# Designing an antibody Fv against ComFB

Target, competence protein ComFB: MSELQSVHNYYERPVFNHIQENYLNVGLTENQLADMACIALNRIAPRYIRHDIDMSFYMSSEEYQEIQTRVEKAVKKAFKKVKKLDGLERT

Starting antibody Fv: VH: QVQLQQSGTELMRPGASVKISCKAFGYTNDYFFFNWMKQRPGQGLDWIGYIDFEYGRTTNNRKFKGKATLTVDRSSSTAYMELSSLTSEDSAVYYCARSGYLQFYFRYWGQGTLVTVSA VL: DIVLTQSPTYLAVSLGQRATISCRASESLSEPSAENIHWYQQKPGQPPKLLIYRLSRLQSGIPARFSGSGSRTDFTLTINPVETDDVATYYCQQSDIHSSTFGSGTKLEIK

Predicted complex (target, then binder):
């Protein structure tokens, strides 16, 4: 059963990293950042894999840039949604 | 915030090897790469390679294949670069830099490590 | 291997004027691959500092007077207006999962 625990959505690493690099200082809590990640991942068609490392070997530069753009757009939309909800919760 | 702290200055003789370190602080997940750059005095930057912090997989610039060996120790959050068979051409400041997963631009840099190779 | 050639090597600009730094790639970059171009500022005794990433995105904490643009082989960093704090060497970078290359550098001075 431990091998099943290795199955994950490929987009988890790119989405989590993008949030860490660009959204830690925007006034959101850890829970709100996690909600943002969920929203972003649900906007991207998932790609389930077990091993990430060989993806970089086979992907073109253009494919990596397209993935990065897709992640950027999805996270930006997720941030807007979380900020709207945050405004309602604070006041 | 993310910070990178490199090991100190190295004074080396030709033919020796040196191992310099780069310790990361303040990160919140393991999804990043350590990159290494060489800068000789008054000159530009040469990219040496990167190592994936989580999996330890490396990609090296062909120019440095056989010269530089990259490793990482996850338990200490430290990347290492070993330079072998040193010559005077290896005298430079060496930088580590952190890039995010699949984002090969460098937002966070170490302070640099001076390596001087002299007879 | 892509070679990045910057021009001019040496640029002297009066305070308050526009500085334009060019970075030319030895191979044409497709529209998605132009997002692989980044810009750095380096002052003596310091590591480089990221200014512009993925062609035109301004790094957090960098003044809006810095901007990036370009396509195919020709990429530009613009500083407008130039201030005294901008005396530094500027590098372009092309990068992807497989490799990273820095430009030859442009040293900016104030007249």
């Amino acid at each position: 059963m431990s091998e099943l625990q290795s199955v994950h959505n490929y987009y988890e690493r790119p989405v989590f990293n993008h949030i860490q690099e660009n959204y830690l200082n925007v006034g959101l809590t850890e829970n709100q950042l996690a909600d943002m990640a969920c929203i972003a991942l649900n906007r991207i068609a998932p790609r389930y894999i077990r091993h990430d490392i060989d993806m970089s070997f086979y992907m073109s530069s253009e494919e990596y840039q397209e993935i990065q753009t897709r992640v950027e757009k999805a996270v930006k939309k997720a941030f807007k949604k979380v900020k709207k909800l945050d405004g309602l919760e604070r006041t | 915030q993310v910070q990178l702290q490199q090991s100190g200055t190295e004074l080396m003789r030709p033919g020796a090897s040196v191992k310099i370190s780069c310790k990361a602080f303040g990160y919140t997940n393991d999804y990043f790469f350590f990159n290494w750059m060489k800068q000789r005095p008054g000159q530009g930057l040469d990219w040496i390679g990167y190592i994936d912090f989580e999996y330890g997989r490396t990609t090296n610039n062909r120019k440095f294949k056989g010269k530089a060996t990259l490793t990482v120790d996850r338990s200490s959050s430290t990347a290492y670069m070993e330079l072998s068979s040193l010559t005077s051409e290896d005298s430079a400041v060496y930088y580590c830099a952190r890039s995010g997963y699949l984002q090969f631009y460098f937002r966070y840099w170490g302070q640099g490590t001076l390596v001087t190779v002299s007879a | 291997d892509i070679v990045l050639t910057q021009s001019p090597t040496y640029l002297a600009v009066s305070l308050g004027q526009r500085a334009t730094i060019s970075c030319r790639a030895s191979e044409s970059l497709s529209e998605p691959s132009a997002e692989n171009i980044h810009w750095y500022q380096q002052k003596p005794g310091q590591p480089p500092k990221l200014l512009i990433y993925r062609l035109s995105r301004l790094q957090s904490g960098i003044p809006a007077r810095f901007s990036g643009s370009g396509s195919r082989t020709d990429f530009t960093l613009t500083i407008n207006p130039v201030e005294t704090d901008d005396v530094a060497t500027y590098y372009c970078q092309q990068s992807d999962i497989h490799s990273s290359t820095f430009g030859s550098g442009t040293k900016l001075e104030i007249k």

The site on ComFB is mostly helical. One stretch carries target R13, P14, F16, N17, Q20 and E21, and another runs from target D52 to E72. In the starting model, the heavy chain covers the first stretch and reaches target I53 and Y64, while the light chain lies along target S56 to E72.

Residues are numbered sequentially along each chain, not by an antibody convention. All structures and binding effects here are computed rather than measured. Each round mutates the baseline, the best design so far.

## Round 1: heavy Y31→S, E54→L and Y101→K

I'd call heavy Y31→S, E54→L and Y101→K together a loser for predicted binding. All three original residues meet target R13: the tyrosines pack against it and E54 forms a salt bridge. The variant has no reliable pose. Stripping two rings and an acid from an arginine while adding a positive charge looks unfavorable, but I can't separate the effects. The baseline stays.

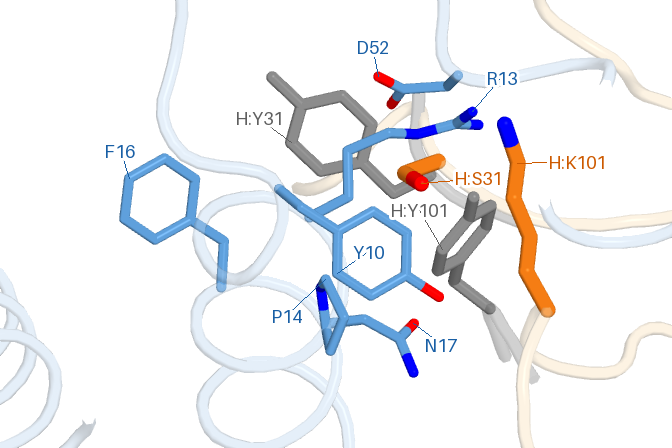
Heavy Y101→K and Y31→S, laid onto the earlier pose near target R13, P14 and F16, with old side chains gray, new ones orange and target residues blue. Only one of the repeated predictions is pictured each time, with dashes for its possible hydrogen bonds; some don't hold up in repeat predictions, and the text doesn't count them.

## Round 2: heavy Y101→F

The heavy Y101→F variant's predicted binding underperforms the baseline. In CDR-H3, the tyrosine rests on target R13, P14 and N17. Phenylalanine lacks only the hydroxyl, yet the complex can't be modelled confidently. The old contacts don't explain why, and tyrosine stays in this background.

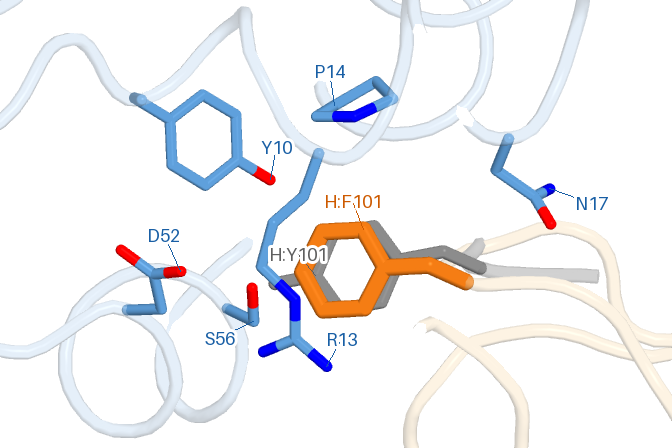
Heavy Y101→F near target R13, P14 and N17.

## Round 3: heavy R57→Y

Predicted binding under heavy R57→Y is greatly improved. The CDR-H2 arginine packs against target I53 and F57, whereas tyrosine packs against target I53 and S56. A neutral ring probably suits the isoleucine better than a flexible, charged side chain. Elsewhere, heavy Y101 gains a hydrogen bond to target Y10, and light N36 shifts its hydrogen bond from target Q65 to Q68. This becomes the baseline.

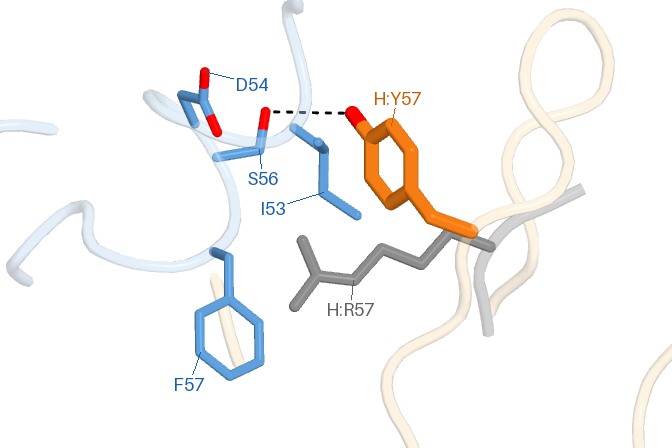
Heavy R57→Y beside target I53, S56 and F57.

## Round 4: light P32→L

I'd call light P32→L neutral for predicted binding. Proline and leucine both lean on target Q65 from CDR-L1, so the larger side chain finds no new partner. Proline stays.

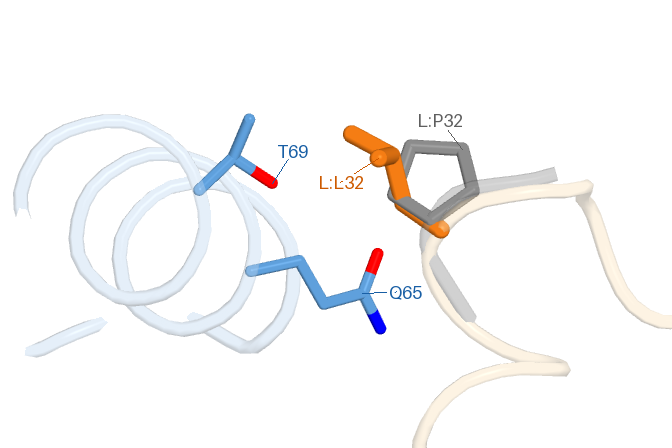
Light P32→L near target Q65 and T69.

## Round 5: light S33→T

The light S33→T variant is predicted to bind less well than the baseline. Serine only grazes target Q65, while threonine presses against target S61 and E62. Heavy Y101 also trades its hydrogen bond to target Y10 for one to target D52. Despite the added contact, I suspect the extra methyl fits poorly against this polar surface. The mutation is dropped.

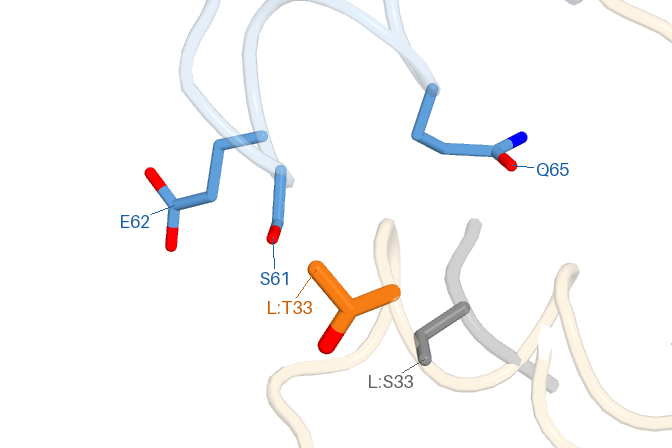
Light S33→T beside target S61, E62 and Q65.

## Round 6: light S30→A

Predicted binding under light S30→A is impaired. Serine brushes target Q65, alanine has no lasting target contact, and light N36 loses its hydrogen bond to target Q68. The hydroxyl may help position CDR-L1, so serine stays.

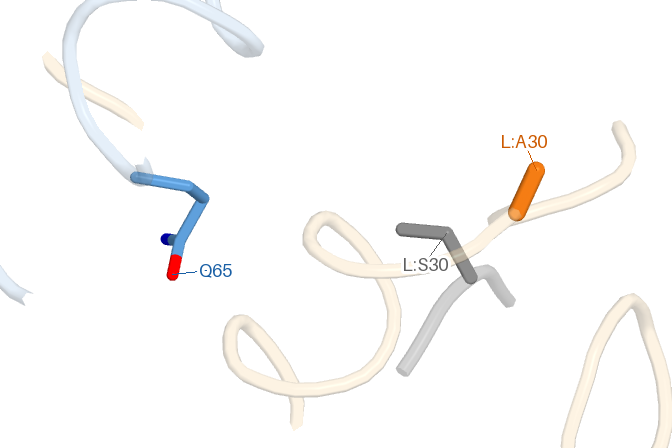
Light S30→A near target Q65.

## Round 7: heavy Y57→D

I'd call heavy Y57→D a loser for predicted binding. Aspartate still touches target I53 but no longer packs against target S56. Both charged residues tried here fare worse than tyrosine, which suggests that this patch prefers a broad, uncharged side chain. Tyrosine stays.

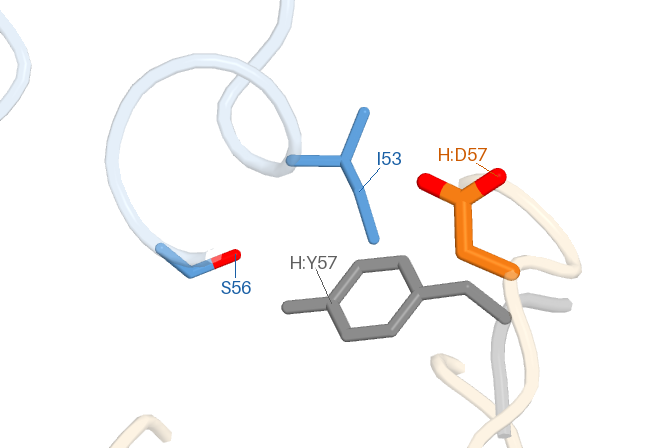
Heavy Y57→D beside target I53 and S56.

## Round 8: light R54→N

The light R54→N variant's predicted binding falls far below the baseline. The CDR-L2 arginine forms a salt bridge with target E72, and the variant has no dependable pose. Asparagine is shorter and neutral, so losing that charge pair is the likely cause. Arginine stays.

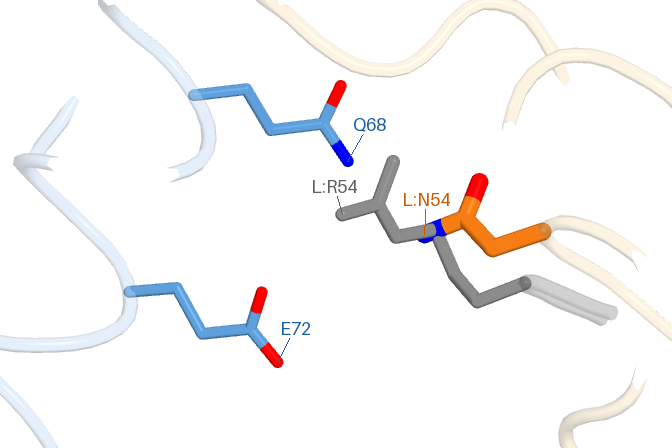
Light R54→N near target Q68 and E72.

## Round 9: heavy Y105→V

Predicted binding under heavy Y105→V is severely impaired. This tyrosine has no persistent target contact, yet replacing it leaves the pose uncertain. The contacts offer no explanation, though the ring may support CDR-H3 or its packing against the light chain. The baseline stands.

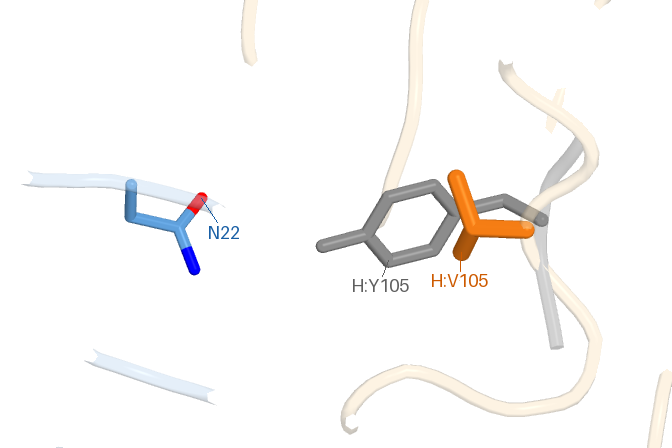
Heavy Y105→V, laid onto the earlier pose near target N22.

## Round 10: heavy Y55→F, heavy L102→M and light D96→N

I'd call heavy Y55→F, heavy L102→M and light D96→N together a large loss for predicted binding. In the baseline, heavy Y55 packs against target R13 and D52. Heavy L102 packs against target Y64, and its backbone hydrogen-bonds to target Y64 and Q68. Light D96 hydrogen-bonds to target S61.

Each swap looks conservative, but together they remove a hydroxyl, a branch and a charge, and no convincing pose remains. I can't assign the loss to any one of them, and none is kept.

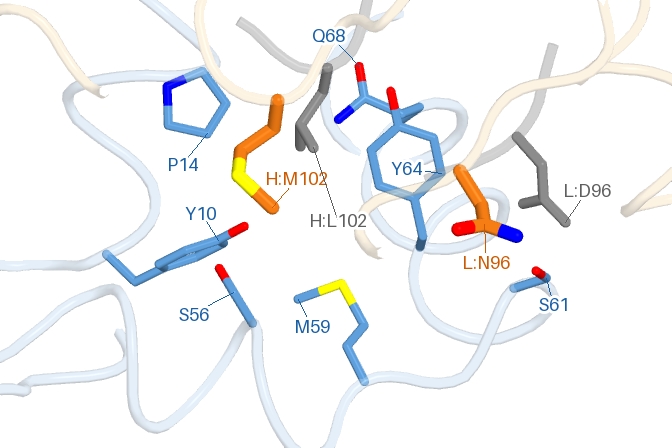
Heavy L102→M and light D96→N near target S61, Y64 and Q68.

## Round 11: light P32→I

The light P32→I variant's predicted binding trails the baseline by a wide margin. Proline packs against target Q65, while the isoleucine variant can't be placed reliably. Since leucine is tolerated, size alone is an unlikely cause. Branching next to the backbone may distort the loop. Proline stays.

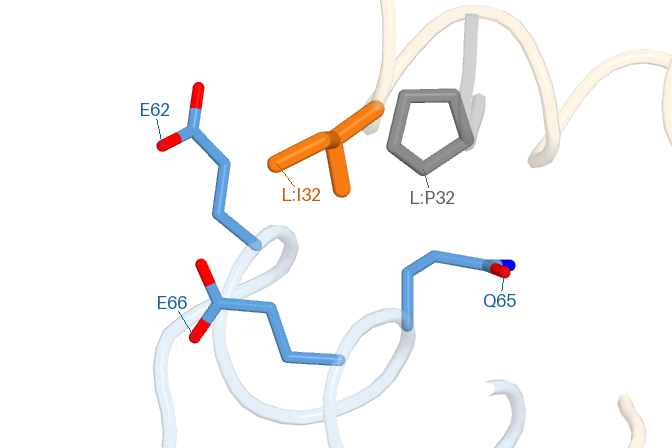
Light P32→I near target E62, Q65 and E66.

## Round 12: light P32→Q

Predicted binding under light P32→Q is preserved. Glutamine keeps proline's contact with target Q65 and adds a hydrogen bond to target T69, which may only replace one to water. Like leucine, it is unbranched at the β-carbon. With no clear gain, proline stays.

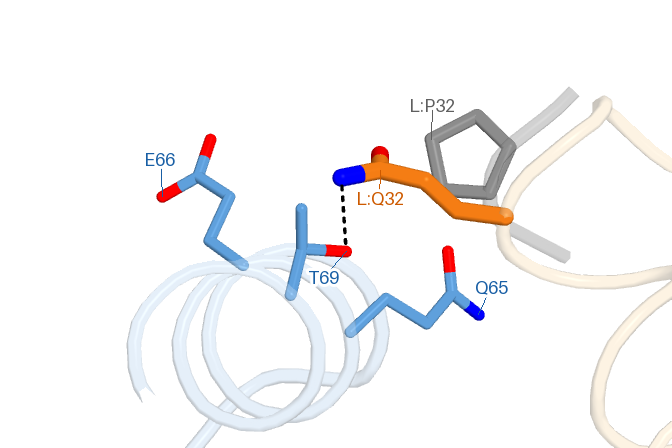
Light P32→Q near target Q65 and T69.

## Round 13: heavy G100→L

I'd call heavy G100→L a loser for predicted binding. Glycine sits just within reach of target N17 and E21, and leucine packs against both. Other hydrogen bonds rearrange, and neighboring heavy Y101 loses its packing on target N17. A greasy side chain may crowd this polar spot, or the loop may need glycine's flexibility. Glycine stays.

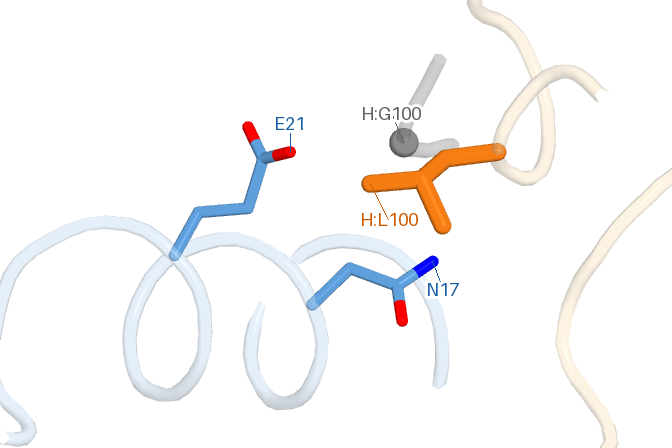
Heavy G100→L beside target N17 and E21.

## Round 14: light S33→A

The light S33→A variant's predicted binding outperforms the baseline. Alanine, like serine, only skims target Q65. Heavy Y101 switches its hydrogen bond from target Y10 to D52, but it also does so with light T33, so that alone can't explain the gain. The order alanine, serine, threonine suggests that smaller is better here. Alanine is carried forward.

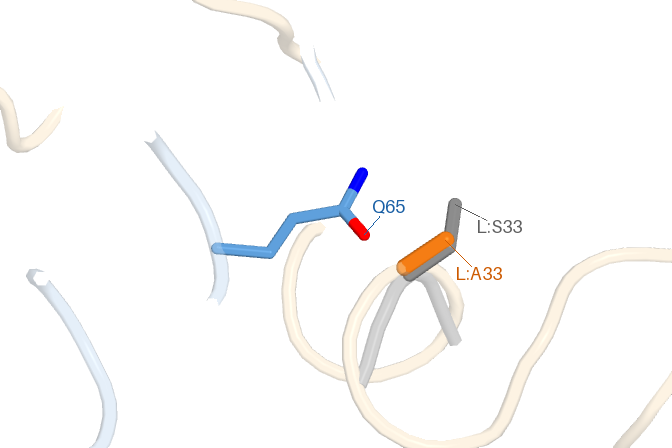
Light S33→A near target Q65.

## Round 15: heavy Q103→F

Predicted binding under heavy Q103→F is improved. Glutamine makes only glancing contact with target N17, Y64 and Q68, whereas phenylalanine packs against target H18, Q68 and E72. The ring probably fills space that glutamine leaves open. Heavy Y101 now hydrogen-bonds to target R13 but loses its packing on target Y10 and N17, and heavy Y57 gains a hydrogen bond to target H51. This becomes the baseline.

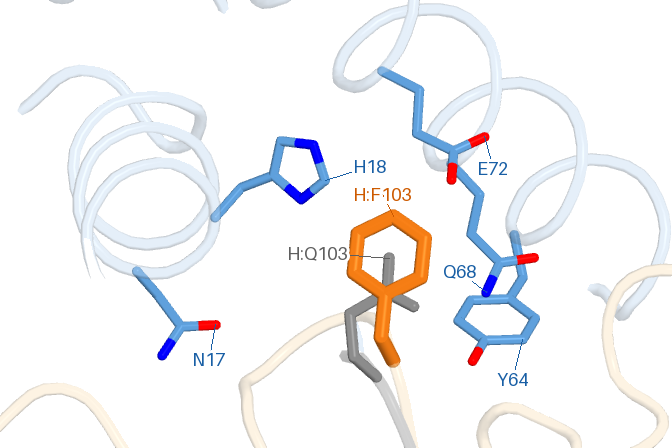
Heavy Q103→F among target H18, Q68 and E72.

## Round 16: heavy D30→T, heavy Y101→F and light H98→S

I'd call heavy D30→T, heavy Y101→F and light H98→S together a winner for predicted binding. Heavy T30 grazes target R13, where aspartate has no stable contact. Heavy F101 gives up the hydrogen bond to target R13, keeps the packing on target R13 and P14, and regains target N17. Light S98 loses histidine's packing on target F57 and its hydrogen bonds to the backbone of target S56 and M59.

Heavy Y101→F alone lowers predicted binding in round 2, so either its effect depends on the background or its companions outweigh it. No mutation earns individual credit, and all three are kept.

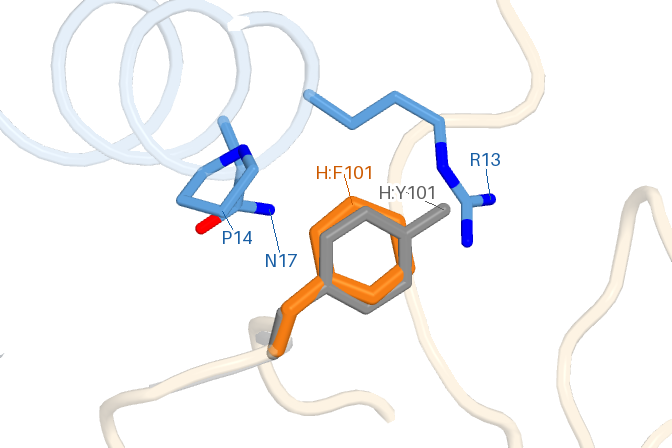
Heavy Y101→F against target R13, P14 and N17.

## The final design

The best design overall carries heavy D30→T, R57→Y, Y101→F and Q103→F, plus light S33→A and H98→S. It is predicted to bind far better than the start, with a confidently modelled interface.

Final Fv: VH: QVQLQQSGTELMRPGASVKISCKAFGYTNTYFFFNWMKQRPGQGLDWIGYIDFEYGYTTNNRKFKGKATLTVDRSSSTAYMELSSLTSEDSAVYYCARSGFLFFYFRYWGQGTLVTVSA VL: DIVLTQSPTYLAVSLGQRATISCRASESLSEPAAENIHWYQQKPGQPPKLLIYRLSRLQSGIPARFSGSGSRTDFTLTINPVETDDVATYYCQQSDISSSTFGSGTKLEIK

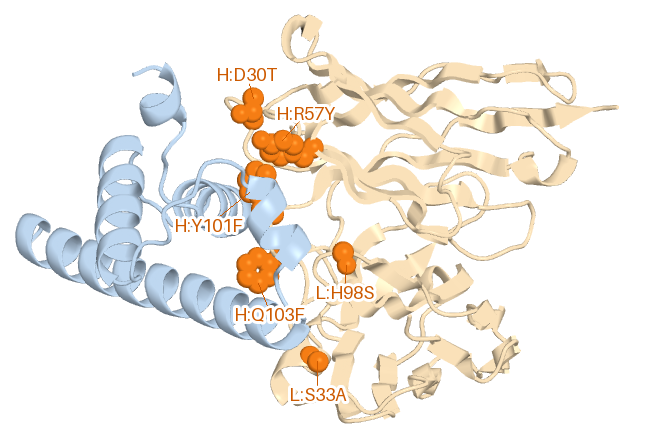
The final complex, with ComFB pale blue, the Fv pale orange and side chains that differ from the start as orange spheres.

## What ComFB wants from a binder

The predictions favor aromatic packing flanked by charge pairs. The clearest gains come from rings at heavy 57, against target I53, and heavy 103, against target H18, Q68 and E72. In the final model, rings at heavy 31, 55 and 101 surround target R13, and heavy L102 packs against target P14, Y64, I67 and V71, though their individual contributions are less certain.

Salt bridges join heavy D52 to target R13, heavy R98 and R107 to target E21, and light R54 and R57 to target E72. Only light R54 is tested alone, and the predictions strongly favor keeping it.

They also favor glycine at heavy 100, tyrosine at heavy 105, serine at light 30 and alanine at light 33. They disfavor charge at heavy 57, isoleucine at light 32, and added bulk at heavy 100 or light 33, even where that bulk makes new contacts.